User: The target is a DUF1330 domain-containing protein from an unclassified Methylobacterium: MSVYVLIDLDVHDPEVFAEYVAKVGPLIIQYGGKVVATDPEPELYEGDWAPSLVVVLEFETRAAVRAFYDAPEYQPIRAIRINSATSNGLIAVGR

The starting nanobody is: QVQLQESGGGLVQAGGSLRLSCAASGSDSGFYMAGWYRQAPGKEREFVAAILSNGRTYYADSVKGRFTISRDNAKNTVYLQMNSLKPEDTAVYYCAVILLDDLLVLYWGQGTQVTVSS

In silico complex, binder last:
């Protein structure tokens, strides 16, 4: 059973965001994650959610997601993301 | 396999213009972000310009008003129009791209030399 991480990002500093991508990509792969969907213009069917860049990652387990998110080496990389984009949602889905 | 092919570099007199192109192949997804960086001898690589999939553009202060980034989505190509060139613009210019189907990788071109003579 897979676990999916849904991320809604509003990128406001593409120079810094490119640095984040270059650094986070290998780390996500190391923890067993992969991108399964990306949409910079998601289609809203209902509600008032106004998403920007939506990314869906797949991991094998919630433990893998937690290990990645809490990893010491992720913390400075996470700071780069926070300085370049606003996270309007970041959740793990599935068991 | 994703490949970036840069073109348009060369030698130009101060005050002149050049247009750089960067074409991505090996993916049909399009790009989330495409941009240009440059590196002069003895200096660190620096940001020049970027364009996002939504059309927003960003420029380094040193090039604002002189350089224009644009794209042709049908050709999966990004351009850098460089006007009013100065000797200080002399550098190797690198294309950098984040693709929609591979958001975990920043792809780089091999670079194209731009030389501005006084």
């Amino acid at each position: 059973m897979s676990v999916y991480v849904l991320i809604d990002l509003d990128v406001h500093d593409p120079e810094v965001f490119a640095e984040y991508v270059a650094k986070v990509g290998p780390l996500i792969i190391q923890y067993g994650g992969k991108v399964v969907a990306t949409d910079p213009e998601p289609e809203l069917y209902e509600g008032d959610w106004a998403p920007s860049l939506v990314v869906v990652l797949e991991f094998e387990t919630r433990a893998a997601v937690r290990a990645f998110y809490d990893a010491p080496e992720y913390q400075p990389i996470r700071a780069i993301r926070i300085n370049s984009a606003t996270s309007n949602g970041l959740i793990a889905v599935g068991r | 396999q994703v490949q970036l092919q840069e073109s348009g570099g060369g030698l130009v007199q101060a005050g002149g213009s050049l247009r750089l192109s960067c074409a991505a192949s090996g993916s049909d997804s399009g790009f989330y972000m495409a941009g240009w960086y440059r590196q002069a001898p003895g200096k660190e690589r620096e940001f020049v310009a970027a364009i996002l999939s939504n059309g927003r553009t960003y420029y380094a202060d040193s090039v604002k008003g002189r350089f224009t980034i644009s794209r042709d989505n049908a050709k999966n190509t990004v351009y850098l129009q460089m006007n009013s060139l100065k000797p200080e613009d002399t550098a190797v210019y690198y294309c950098a791209v984040i693709l929609l189907d591979d958001l975990l990788v920043l792809y780089w071109g091999q670079g194209t030399q731009v030389t501005v003579s006084s």

How does it sit on the target?

Model: It covers a mostly hydrophobic surface where a helix meets several strands. Numbering runs sequentially along each chain, without an antibody scheme. In the binder's CDR3, Leu103 lies on target strand residues Thr38, Leu53 and Val55, and Leu104 reaches between the helix and a strand. Binder Ile98 and Leu106 rest on the helix, while Leu100 hydrogen-bonds through its backbone to target Thr38.

From CDR1, Tyr32 meets target Phe17, Pro40 and Leu53. Binder Met33, Ala50 and Tyr58 gather around target Pro14, with framework Phe47 beside target Glu15. All structures and effects here come from computational prediction, judged at the interface, and none is measured.

User: What happens when the binder takes p.Tyr32Lys and p.Ile98Val?

Model: Predicted binding is sharply reduced, so the starting design remains the current lead. The variant has no reliable placement on the target. Lysine puts a charge where a ring lay among nonpolar side chains, and valine shortens the residue that reached target Ala18 and Val21. Either swap could be responsible.

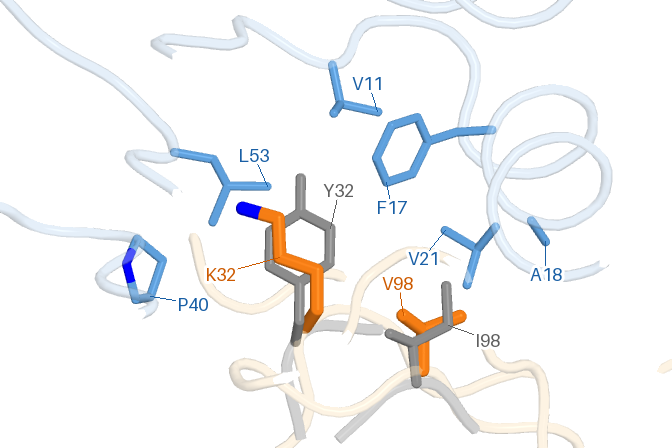
The p.Tyr32Lys and p.Ile98Val variant is laid onto the earlier pose near target Phe17, Val21 and Leu53, with old side chains gray, new ones orange and target residues blue. Throughout, dashed lines are the polar contacts of just the one model drawn; only those that persist from model to model count as bonds in the text.

User: And p.Leu104Asp?

Model: This swap alone greatly reduces predicted binding and is dropped. The leucine touches target Gly25, Ile28 and Val35, whereas with aspartate the model cannot settle on a pose. A carboxylate there would probably shed water without gaining a polar partner.

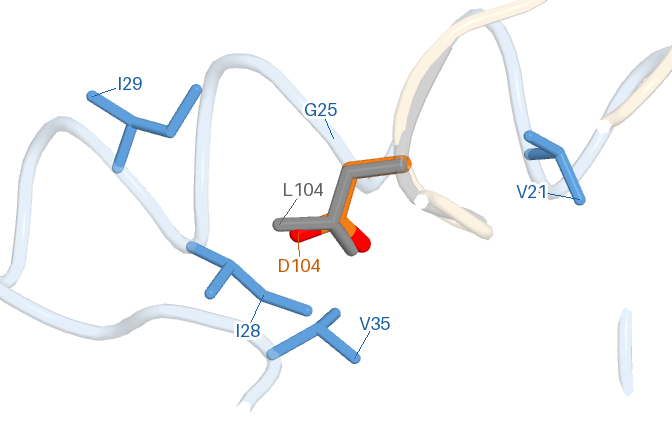
The p.Leu104Asp variant is laid onto the earlier pose beside target Gly25, Ile28 and Val35.

User: What about p.Tyr32Phe with p.Leu103Phe?

Model: Predicted binding improves, and this variant becomes the current lead. Binder Phe32 keeps target Phe17 and Leu53 and trades Pro40 for Val11. Binder Phe103 retains the leucine's strand contacts and also reaches target Phe17. Nearby, binder Leu52 picks up target Val11. Nonpolar rings converging on the target's own ring plausibly fill the space better, though neither swap can be credited separately.

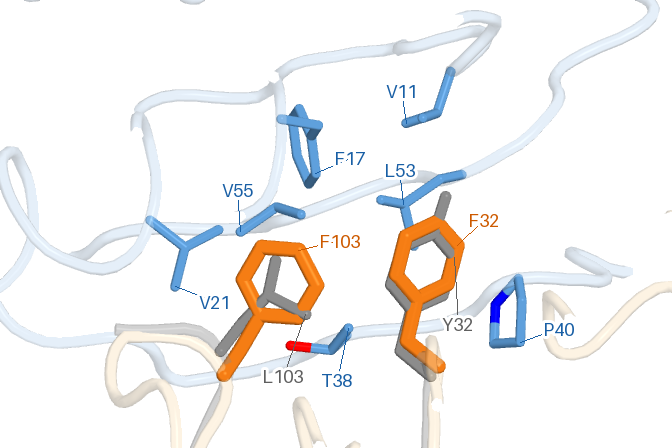
The swaps p.Leu103Phe and p.Tyr32Phe are shown with target Val11, Phe17, Leu53 and Val55.

User: How does p.Arg56Asn with p.Leu104Val fare?

Model: It reduces predicted binding, and neither swap is kept. In the current lead, CDR2 residue Arg56 forms a salt bridge with target Asp10, but the shorter, neutral asparagine finds no lasting partner. Binder Val104 still touches target Gly25 and Val35 but loses Ile28. Both losses may contribute.

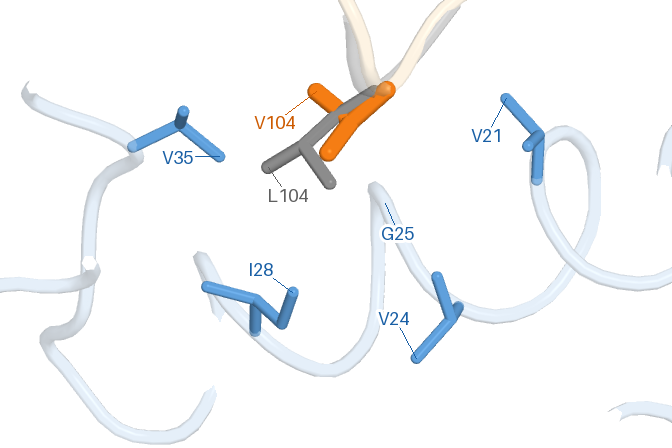
The swap p.Leu104Val is shown with target Gly25, Ile28 and Val35.

User: What does p.Tyr58Phe do?

Model: Predicted binding is essentially unchanged, and the current lead keeps its tyrosine. The CDR2 ring stays against target Pro14 and, as phenylalanine, also meets His12. The hydroxyl appears dispensable, and the added contact brings no clear benefit.

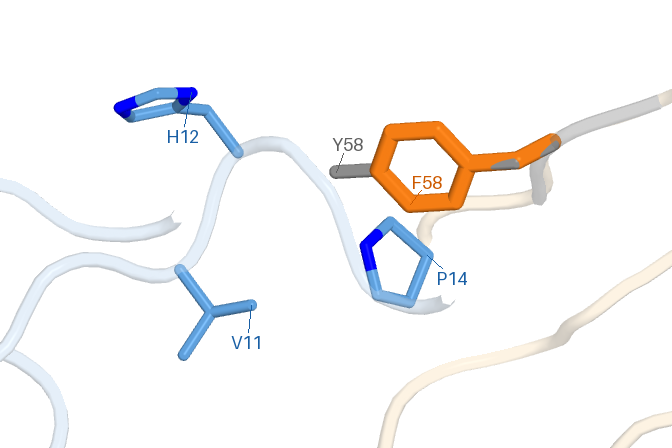
The swap p.Tyr58Phe is shown with target Val11, His12 and Pro14.

User: Suppose the swaps are p.Phe32Leu and p.Phe103Tyr.

Model: Predicted binding falls steeply, so both phenylalanines stay. Binder Leu32 holds only target Leu53, giving up Val11 and Phe17. Binder Tyr103 keeps target Thr38 and Val55 and gains Val35, but leaves Phe17 and Leu53. Neither position now touches target Phe17, which suggests that the aromatic cluster matters. The smaller leucine, the added hydroxyl or both could disrupt it.

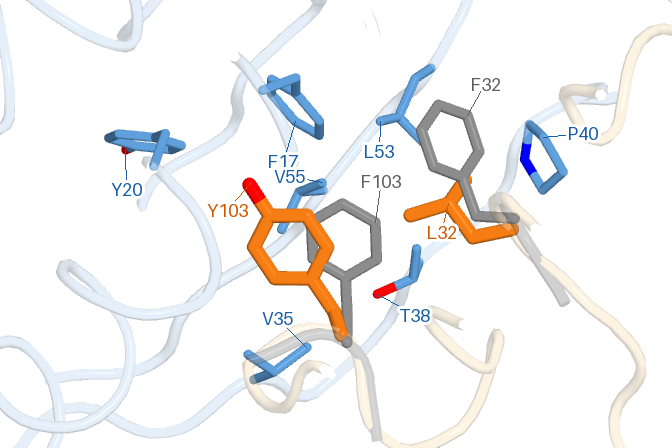
The swaps p.Phe103Tyr and p.Phe32Leu are shown with target Phe17, Val35, Leu53 and Val55.

User: What about p.Tyr58Phe together with p.Leu104Phe?

Model: The pair improves predicted binding and is carried forward as the current lead. Binder Phe104 keeps target Ile28 and Val35, leaves Gly25, and adds Val21 and Val24 on the helix and Val55 and Leu57 on a strand. Binder Phe58 simply stays on target Pro14. Elsewhere, binder Ile98 gains target Phe17, while binder Leu52 loses target Val11.

Because p.Tyr58Phe alone makes little difference in the same background, the gain probably comes from the larger ring at 104 filling a hydrophobic pocket between helix and strands.

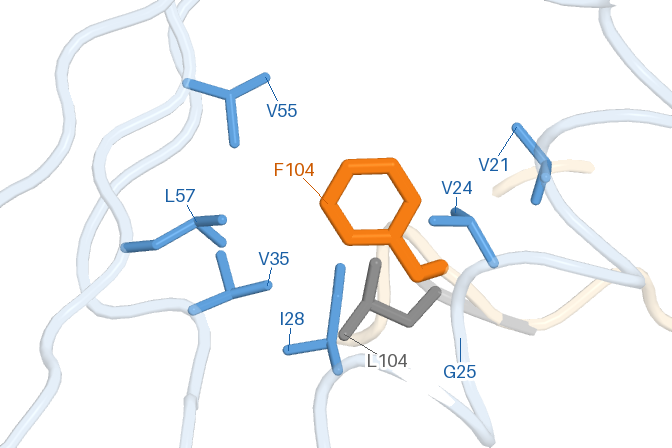
The swap p.Leu104Phe is shown with target Val21, Val24, Ile28, Val35, Val55 and Leu57.

User: And p.Met33Gln?

Model: With this swap, predicted binding is improved, making it the current lead. The CDR1 methionine offers only nonpolar contact, with target Pro14 and Ala18. Glutamine gives up Ala18 but stays against Pro14 and hydrogen-bonds to its backbone. Binder Leu52 also regains target Val11. An amide of similar length seems to suit this spot because it can both lie against the proline and satisfy a backbone carbonyl.

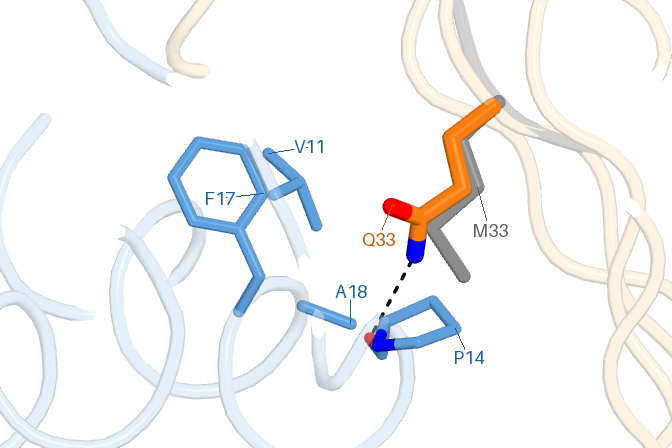
The swap p.Met33Gln is shown with target Pro14, Phe17 and Ala18.

User: What comes of p.Gln33Val with p.Ile98Trp?

Model: Predicted binding is heavily reduced, and the current lead stands. No trustworthy pose emerges. Valine cannot make the glutamine's hydrogen bond to target Pro14, and tryptophan may be too bulky where isoleucine fits against target Phe17 and Val21. Their effects cannot be separated.

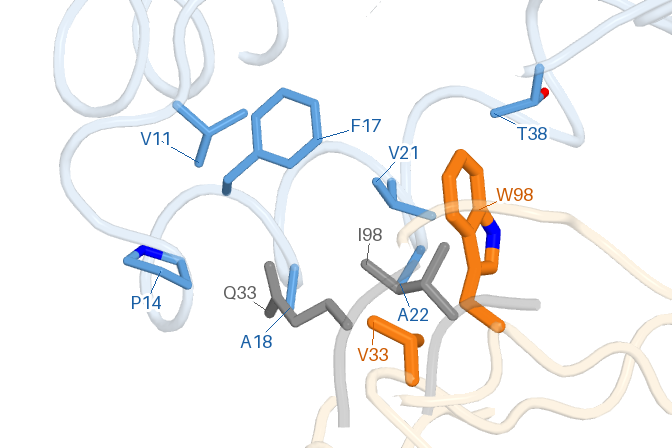
The swaps p.Ile98Trp and p.Gln33Val are shown with target Pro14, Phe17 and Val21.

User: How about p.Phe103Glu and p.Phe104Leu?

Model: Together they cause a large reduction in predicted binding and are discarded. Binder Glu103 loses target Phe17, Thr38, Leu53 and Val55, and only grazes Val35. Binder Leu104 retains just target Val21 and Val55. A new backbone hydrogen bond from binder Asp101 to target Thr38 does not compensate. The likely cost is placing a charge over a nonpolar surface while underfilling the neighboring pocket.

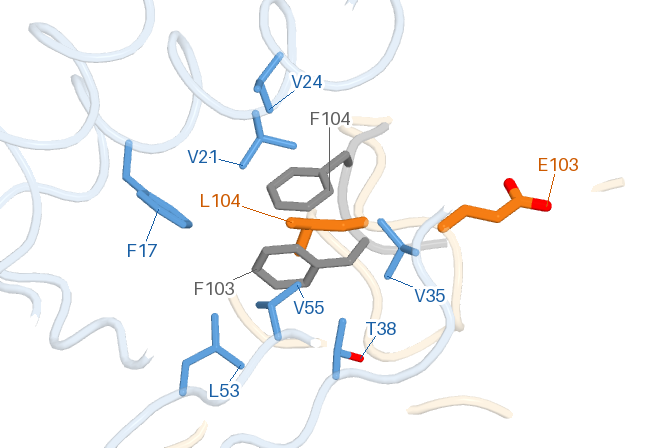
The swaps p.Phe104Leu and p.Phe103Glu are shown with target Phe17, Val21, Val35 and Val55.

User: What if the binder takes p.Arg56Leu and p.Phe104Met?

Model: Predicted binding is far weaker, so the current lead is retained. The variant's position on the target is uncertain. Leucine can replace neither the arginine's salt bridge to target Asp10 nor the hydrogen bond it makes in the current lead to the backbone of target Val11. Methionine is hydrophobic, but flexible and narrower than the ring it replaces. Either change, or both, might unseat the binder.

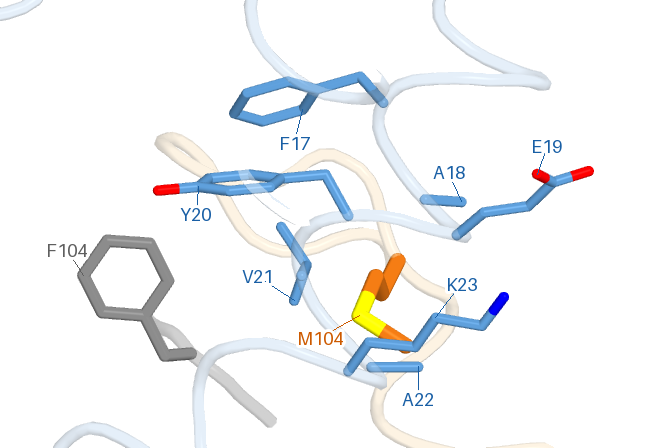
The swap p.Phe104Met is shown in the variant laid onto the earlier pose, near target Phe17, Tyr20 and Val21.

User: What about p.Ala50Val with p.Leu52Ala?

Model: These CDR2 swaps strongly reduce predicted binding, and neither is adopted. Binder Val50 touches target Pro14 just as alanine does, but Ala52 no longer reaches target Val11. Binder Arg56 also loses its hydrogen bond to that valine's backbone. Shortening the leucine may loosen the loop's hold, or the added bulk at 50 may push the loop away.

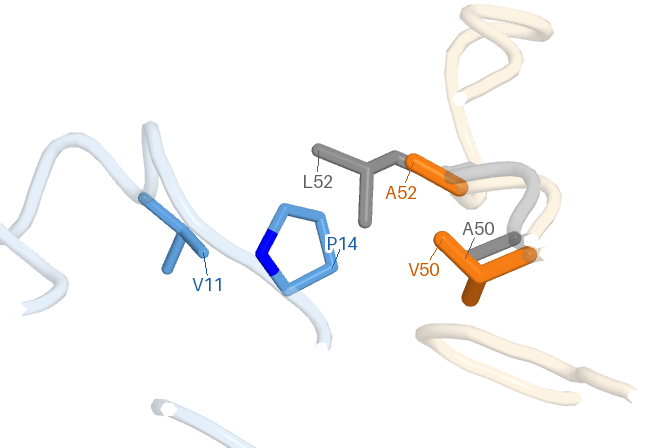
The swaps p.Ala50Val and p.Leu52Ala are shown with target Val11 and Pro14.

User: And p.Gln33Leu?

Model: Predicted binding is reduced, so glutamine stays. Leucine still touches target Pro14 but cannot hydrogen-bond to its backbone, and the salt bridge from binder Arg56 to target Asp10 also disappears. Since methionine and leucine both trail glutamine, the polar amide probably matters here.

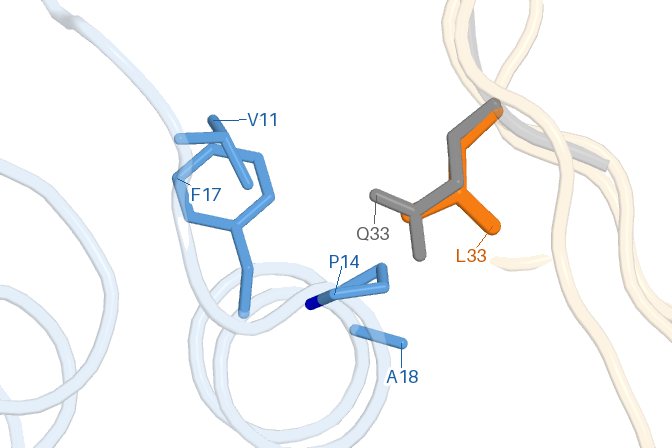
The swap p.Gln33Leu is shown with target Val11, Pro14 and Phe17.

User: How do p.Phe103Asn and p.Phe104Leu compare?

Model: They leave predicted binding much reduced, and the current lead holds. Binder Asn103 touches only target Val35, and Leu104 only target Val55. Binder Leu106 also slips off target Ala22. A neutral polar residue at 103 appears to cover this surface poorly too, although, as with glutamate, the accompanying swap at 104 obscures its share of the loss.

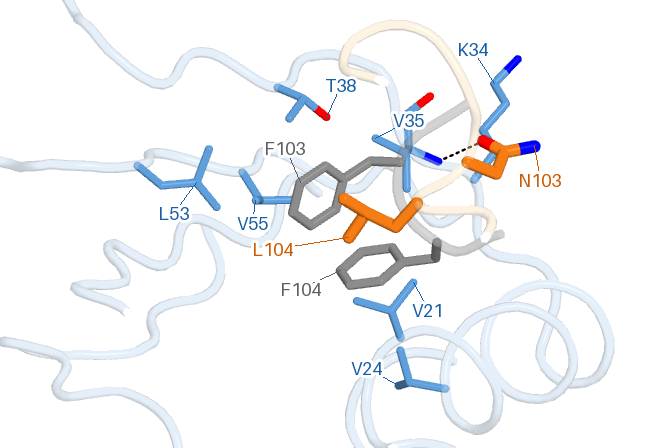
The swaps p.Phe104Leu and p.Phe103Asn are shown with target Val21, Val35, Leu53 and Val55.

User: What does p.Phe104Val do by itself?

Model: It cuts predicted binding severely and is set aside. Phenylalanine spans the pocket from target Val21 and Val24 to Val55 and Leu57, while the valine variant yields no dependable pose. Both side chains are nonpolar, so size and shape evidently matter as well.

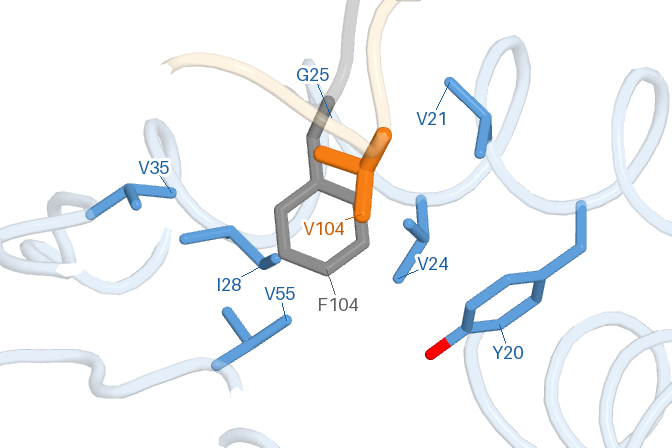
The p.Phe104Val variant is laid onto the earlier pose near target Val21, Val24, Ile28 and Val55.

User: And p.Gly30Pro?

Model: Predicted binding stays about the same, and the current lead keeps glycine. Neither residue makes persistent contact with the target from this CDR1 position, and proline's stiffer backbone has no evident effect.

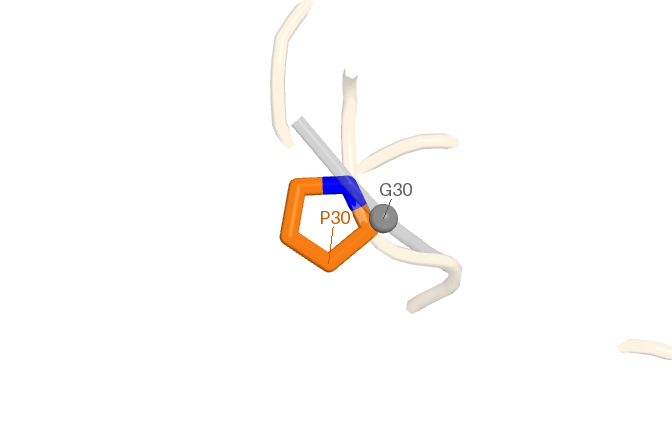
The swap p.Gly30Pro is shown with no target residue close enough to be drawn.

User: Which design comes out best overall?

Model: The one carrying p.Tyr32Phe, p.Met33Gln, p.Tyr58Phe, p.Leu103Phe and p.Leu104Phe. Its predicted binding is greatly improved over the start, and its interface is modelled with confidence.

Its sequence is: QVQLQESGGGLVQAGGSLRLSCAASGSDSGFFQAGWYRQAPGKEREFVAAILSNGRTFYADSVKGRFTISRDNAKNTVYLQMNSLKPEDTAVYYCAVILLDDFFVLYWGQGTQVTVSS

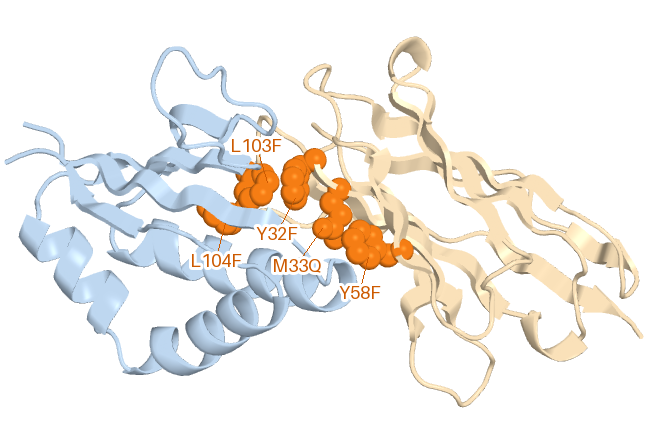
The whole final complex is shown with the target pale blue, the binder pale orange and the side chains that differ from the start as orange spheres.

User: So what does this target want from a binder?

Model: The predictions favor a hydrophobic center with polar bonds along one edge. Binder position 104 does best with phenylalanine filling the pocket between helix and strands. Phenylalanines at 32 and 103, supported by Ile98, surround target Phe17, though the evidence for those positions comes from paired swaps.

At the edge, the predictions favor glutamine at binder position 33, bonding to the backbone of target Pro14. They also support keeping binder Arg56 by target Asp10, Leu52 against target Val11 and a small Ala50, again on paired evidence. Binder position 58 accepts either tyrosine or phenylalanine, and position 30 tolerates proline.

They argue against charged or small polar side chains in the hydrophobic center, against shrinking the ring at 104, and against trading the edge's hydrogen bonds for purely nonpolar contact.